Reshaping a minibinder against a plant methyltransferase

The target is an S-adenosyl-L-methionine-dependent methyltransferase from flowering plants: MANWSAENAKKAYLQALKMAKRGKEPDVAEFISAIAAGNNAQLMMVSSAGVAGSATLALAAAAHQTNGRVVCICCDQIESDASRKALGVHGDRVEFVVGDVKTLLLGEYKGADFVLVDCDITNAKEVFLAAFKGANKNGAIVVGYNVKHRVSRWRQLKASFLPIGEGLLVAKIDPNIVKVNDDKVVQRKSRWIVQVDKCTGEEHIFRVTSPDRKMQIEV

The starting design is a 65-residue minibinder: MDDEELEELEEMVQRIKDSDEIDVEEIIEAFREIGRKVRDGYSNWDEISSLLAEALDLLYMYLFE

Backbone model:
């Protein structure tokens, strides 16, 4: 929990709720905002499958708490203009750039500490992996949203799944993980596993904990 | 929210904190209940705010531990 701020996460969560302007229940945007703000994100990148929406607003809410930057990557100027208009006054902290998402994440915007990827884009996995490669090596978080039933495509990544909305996939680059040996790095503190029932197609999500403790606790 | 509803919410969060296995569905349900109280204009803001911070700590543990 070295950089976690529950207070920042709380404030960003509440800000995101207010920005939604709807009486609906909390959704993925509030969680995105809380995760970004709680980890004190300073450079937040977002790639959406179209005009910027609630996910980008969530980062704007987080930026209010962290005093950070939000960069929304758009495929062309039409999308950029539409996105700026759609966000209105809430987008005042949002920078809009036009370009290829992977190129920007690996080049001009290398070193982002929070990268948000809409998994509805056609090359989402490539963008997600580029985000990891370009992210801040001292610590970063990469989040995929709209994961849906694609979670099995992603389970080989060391990422946590949050089953809210259409699904969030959350991965952390932690510089505090010490490699004892390049051949034998132990990084199995906690993670999730998705198991699909072959007969019904039902998904069962399990959190894996330390084996030594599990032997004493139970099933 | 009356005292019974607050007590039920506090017990929900405490049960998650006391569990040896984290059930993400319970964490999400706690967030949904807290969110409804915030949107409905619940007057016990200090308690709801504290519970939200506790739920966020549980979410962090689920995601990153």
């Amino acid at each position: 929990m070295a950089n976690w701020s529950a207070e920042n996460a709380k404030k960003a969560y509440l800000q995101a709720l207010k920005m939604a302007k709807r009486g609906k229940e909390p959704d993925v945007a509030e969680f995105i905002s809380a995760i970004a703000a709680g980890n004190n994100a300073q450079l937040m990148m977002v790639s959406s499958a179209g005009v910027a929406g609630s996910a980008t607003l969530a980062l704007a809410a987080a930026a209010h708490q962290t005093n950070g930057r939000v960069v929304c990557i758009c495929c062309d100027q039409i999308e950029s203009d539409a996105s700026r208009k759609a966000l209105g006054v809430h987008g005042d902290r949002v920078e809009f750039v036009v370009g290829d998402v992977k190129t920007l994440l690996l080049g001009e915007y290398k070193g982002a500490d929070f990268v948000l990827v809409d998994c509805d884009i056609t090359n989402a996995k490539e963008v997600f992996l580029a985000a990891f490669k370009g992210a801040n090596k001292n610590g970063a978080i990469v989040v995929g949203y709209n994961v849906k039933h694609r979670v099995s495509r992603w389970r080989q990544l060391k990422a946590s799944f949050l089953p809210i909305g259409e699904g969030l996939l959350v991965a952390k680059i932690d510089p505090n993980i010490v490699k004892v040996n390049d051949d034998k790095v132990v990084q199995r503190k906690s993670r999730w596993i998705v198991q699909v029932d072959k007969c019904t197609g039902e998904e069962h999500i399990f959190r894996v904990t330390s084996p030594d403790r599990k032997m004493q606790i139970e099933v | 929210m009356d005292d019974e509803e607050l007590e039920e919410l506090e017990e929900m969060v405490q049960r998650i904190k006391d569990s040896d296995e984290i059930d993400v569905e319970e964490i999400i349900e706690a967030f949904r209940e807290i969110g409804r109280k915030v949107r409905d204009g619940y007057s016990n803001w200090d308690e709801i705010s504290s519970l939200l911070a506790e739920a966020l700590d549980l979410l962090y543990m689920y995601l990153f531990e």

The binder's second and third helices meet a target helix carrying Lys10, Tyr13 and Leu14, the nearby Trp4, and a greasy patch around Leu162 and Val170. Nothing here is measured: structures come from a prediction model, and each effect reflects a comparison of computed interfaces. Each mutant is built on and compared with the parent, the best design so far. Replacements are always in the binder, and the residues they contact are the target's.

What does A53I + L56E do, given that Ala53 only grazes Ala6 and Lys10 while Leu56 rests on Ala9 and Lys10? Predicted affinity increases, and this mutant becomes the parent. Ile53 packs against Ala6, Glu7 and Lys10, and Glu56 adds Ala6 to leucine's contacts. Isoleucine probably fills spare room, and glutamate may suit the nearby lysine.

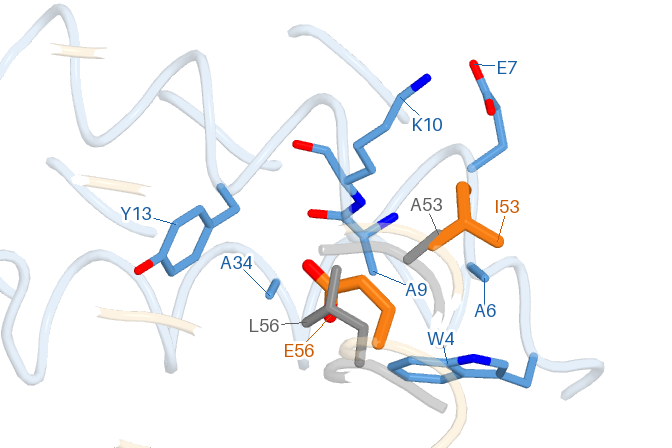
A53I + L56E beside target Ala6, Glu7, Ala9 and Lys10, with old side chains gray, new ones orange and target residues blue. The close-ups each come from a single predicted structure, whose polar contacts are dashed; the discussion ignores those that don't recur across predictions.

Glu56 lies along Ala6, Ala9 and Lys10; Leu63 touches Ile35 and Val170 and hydrogen-bonds through its backbone to Ser160. How does E56G + L63F fare? It ranks lower. The binder shifts, Gly56 bonds to Trp4, and the backbone bond at 63 moves to Lys172. Glycine gives up side-chain packing and favors helices poorly, though the bulkier ring could also be responsible.

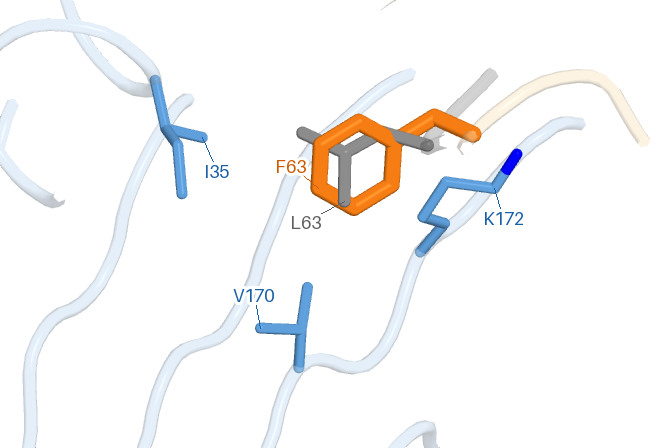
L63F near target Ile35, Val170 and Lys172, with the old binder overlaid on the new pose.

What about V24M + E65D, where Val24 sits on Pro163 and Glu65 skims Arg207? The mutant is less likely to bind, by the model. Met24 moves to the target's Phe31 and Leu162, Asp65 has no lasting partner, and binder Leu59 loses Leu162. The longer methionine may intrude on existing packing.

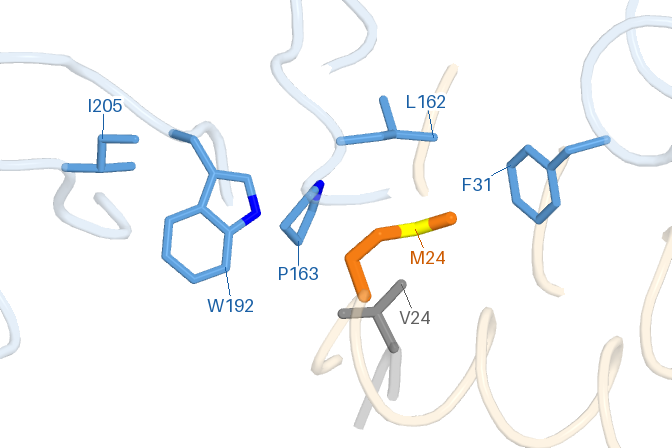
V24M near target Phe31, Leu162 and Pro163.

Leu52 nestles among Lys10, Tyr13 and Leu14. What happens with L52F + E56D, which also shortens the acid lying along Ala6, Ala9 and Lys10? Predicted affinity decreases. Phe52 trades Leu14 for Ala9, while Asp56 leaves Ala9 and Lys10 and bonds to Trp4. Both appear to fit this helix less well.

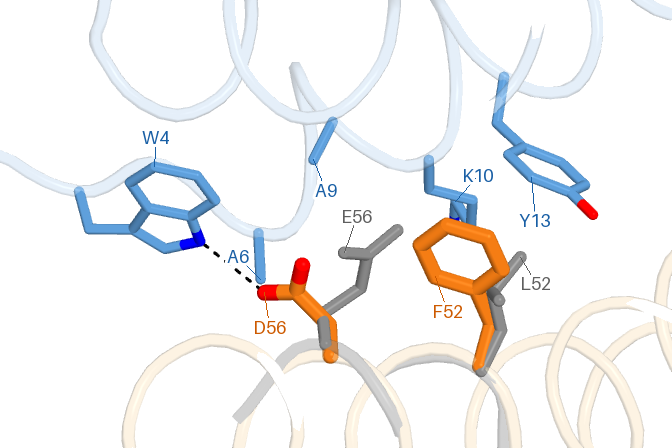
L52F + E56D near target Trp4, Ala6, Ala9, Lys10 and Tyr13, with the old binder overlaid.

How does L52M + L59F compare, replacing that same Leu52 and the leucine resting on Leu162? It scores far below the parent. The binder repositions, carrying Met52 over to Ser160, Leu162 and Val170, and Phe59 only brushes Phe161. The two leucines likely help set the binding orientation.

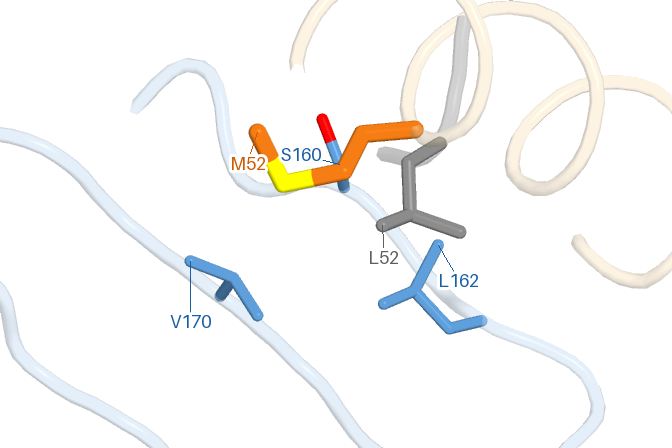
L52M near target Ser160, Leu162 and Val170, with the old binder overlaid.

Binder Glu25 hardly reaches Pro163, whereas Arg32 bonds to the Pro26 backbone, pairs with Asp27 and touches Ile164. What follows from E25K + R32K? The ranking is essentially unchanged, and the parent stays. Both lysines make only glancing contacts, so the arginine's bonds seem to add little.

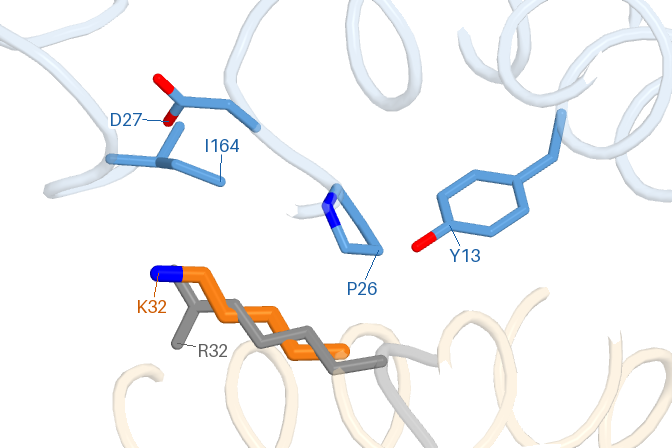
R32K near target Tyr13, Pro26, Asp27 and Ile164.

What is the effect of F31H + E56K, when binder Phe31 packs on the target's Tyr13 and Phe31, and Glu56 lies against Lys10? It is predicted to destabilize the complex greatly. His31 keeps the same partners and Lys56 even adds Tyr13 and Ala34, so contacts alone do not explain this. A more polar ring among aromatics, or a positive charge beside Lys10, may be costly.

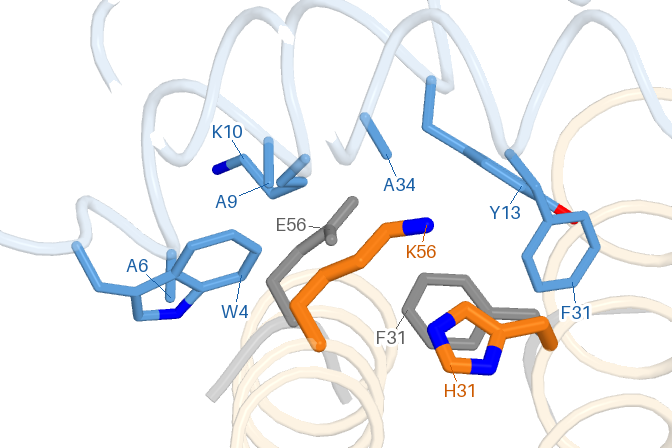
F31H + E56K near target Lys10, Tyr13, Phe31 and Ala34.

Where does E56V + L63F rank, altering the glutamate by Lys10 and the leucine on Ile35 and Val170? Far lower than the parent. Val56 contacts Trp4, Ala6 and Ala9 but misses Lys10; Phe63 gains Leu162 but loses the Ser160 bond. Either valine's short, branched shape or the ring's bulk could be at fault.

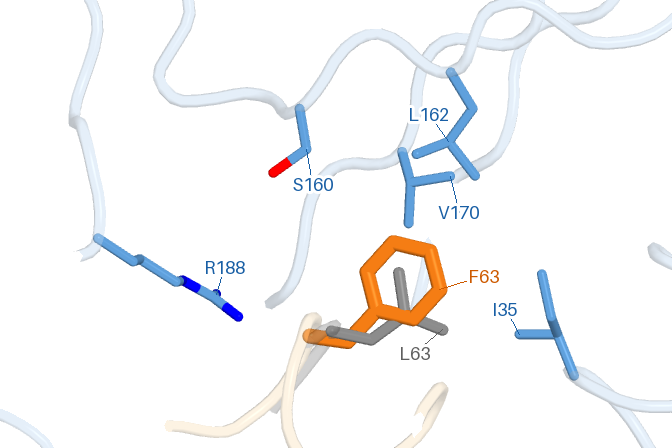
L63F near target Ile35, Ser160, Leu162 and Val170, with the old binder overlaid.

Asp57 hydrogen-bonds to Trp4, next to Glu56 on Ala6, Ala9 and Lys10. What comes of neutralizing both with E56N + D57N? Predicted affinity holds about level, and the parent is kept. Asn57 preserves the bond, while Asn56 retains only the two alanines. Negative charge is apparently not essential at either position.

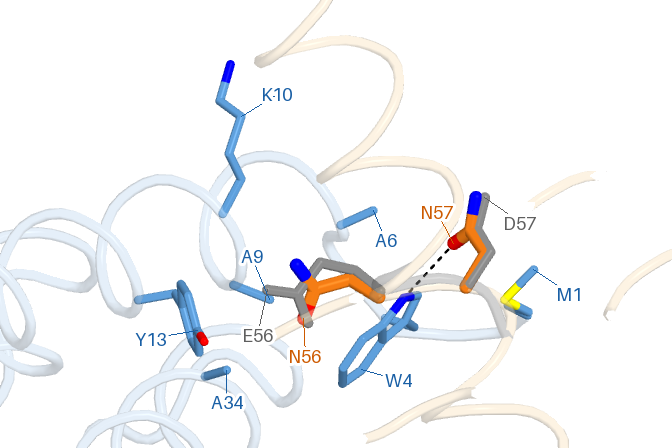
E56N + D57N near target Trp4, Ala6, Ala9 and Lys10.

Asp18 has no stable partner, and Glu56 spans Ala6, Ala9 and Lys10. How does D18E + E56L, which restores the original leucine, perform? It scores below the parent. Leu56 misses Ala6, and binder Ile53 loses Glu7. Since Glu18 also stays clear of the target, the drop probably comes from position 56.

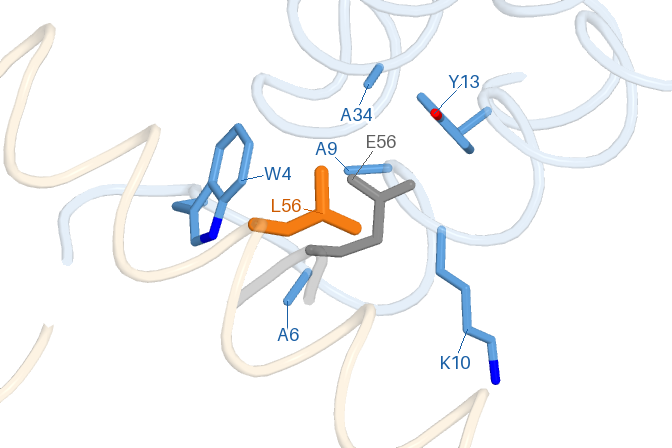
E56L near target Ala6, Ala9 and Lys10.

What does R36W + L52M do, when Arg36 forms a salt bridge with the target's Glu25 and Leu52 sits among Lys10, Tyr13 and Leu14? The model finds binding less likely. Trp36 makes no steady contact, while Met52 keeps all of leucine's partners. The lost salt bridge is a plausible cause, though methionine's flexibility may contribute.

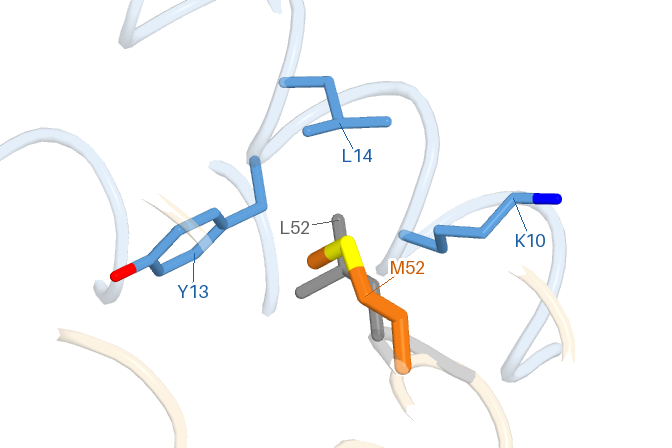
L52M against target Lys10, Tyr13 and Leu14.

Ser49 hydrogen-bonds to Lys10, one turn from where Leu52 covers Tyr13 and Leu14. What results from S49E + L52R? Predicted affinity decreases sharply. The binder moves, Glu49 merely leans on Lys10, and Arg52 leaves Tyr13 and Leu14 to bond with the Ala6 backbone. A charged group likely suits that hydrophobic spot poorly.

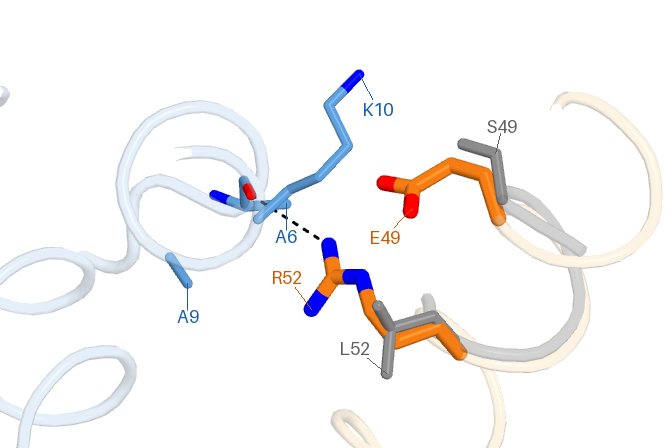
S49E + L52R near target Ala6, Ala9 and Lys10, with the old binder overlaid.

How does R39Q + Y60H fare, with Arg39 bonded to the Lys24 backbone and Tyr60 resting on Trp4? It ranks alongside the parent, which remains in place. Gln39 and His60 reproduce those contacts, suggesting that another hydrogen-bond donor and another ring can serve.

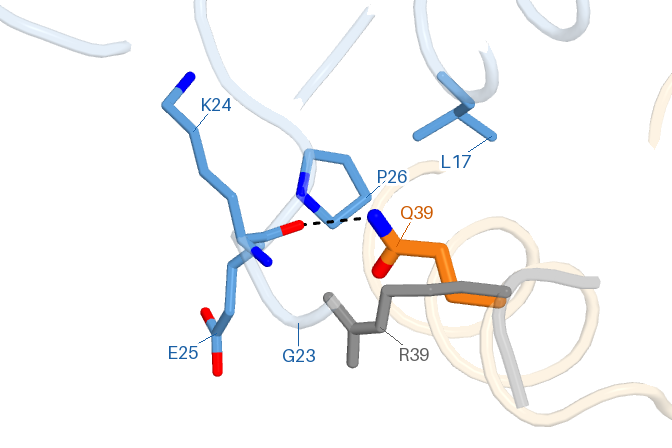
R39Q near target Gly23, Lys24, Glu25 and Pro26.

Binder Glu25 grazes Pro163, and Gly35 makes faint contact with Tyr13, Leu17 and Pro26. What happens with E25Y + G35T? The mutant is predicted to stabilize the complex and takes over as parent. Tyr25 packs on Pro163, while Thr35 hydrogen-bonds to Tyr13 and packs against Leu17 and Pro26. Filling these gaps seems to outweigh a few contacts lost elsewhere, though neither replacement can be credited alone.

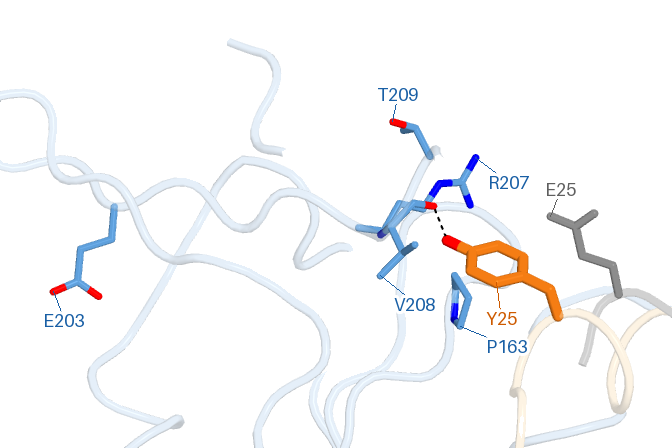
E25Y near target Pro163, Glu203 and Arg207.

Asp57 bonds to Trp4 and Tyr60 packs against it, so what does D57N + Y60H change? Very little in predicted affinity, and it is not carried forward. Both contacts survive, consistent with Trp4 accepting similar polar and aromatic partners.

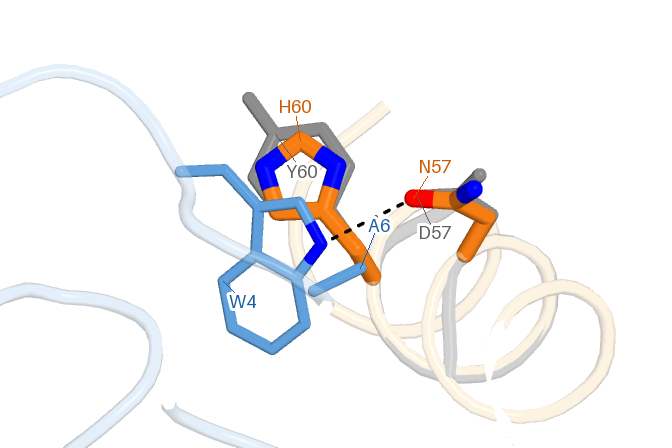
D57N + Y60H near target Trp4 and Ala6, with the old binder overlaid.

Leu52 and Glu56 together cover the target helix from Ala6 to Leu14. How does L52V + E56R compare? It ranks far lower, and the model cannot place the binder reliably. With no trustworthy contacts to read, lost hydrophobic reach and repulsion from Lys10 are only guesses.

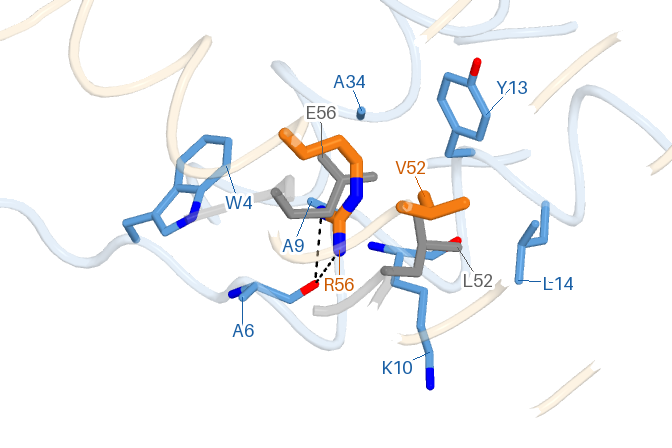
L52V + E56R near target Ala6, Ala9, Lys10, Tyr13 and Leu14.

The best design carries E25Y + G35T + A53I + L56E and ranks far above the start, with a confidently predicted interface: MDDEELEELEEMVQRIKDSDEIDVYEIIEAFREITRKVRDGYSNWDEISSLLIEAEDLLYMYLFE

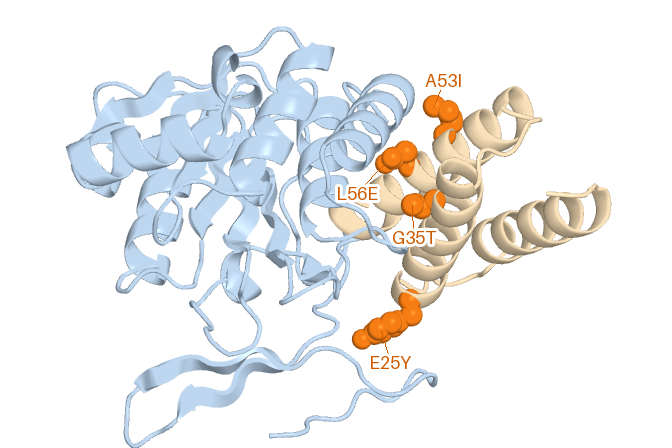
The final complex, with the target pale blue, the binder pale orange and side chains that differ from the start as orange spheres.

The predictions favor a hydrophobic center on the binder: Leu52 against target Tyr13 and Leu14, Phe31 against the target's aromatics, and Val24, Leu59 and Leu63 on the patch that includes Leu162, Pro163 and Val170. Mutants altering these all rank lower, although each has a second replacement. The model also favors filling loose spots, with isoleucine at 53, tyrosine at 25 and threonine at 35, and prefers glutamate at 56, where asparagine is tolerated. Binder positions 32, 39, 57 and 60 accept similar side chains.

The predictions argue against extra bulk at 24, 52, 59 or 63, positive charge at 52 or 56 beside the target's Lys10, and glycine or hydrophobic side chains at 56. They also suggest preserving the polar links from binder Arg36 and Ser49.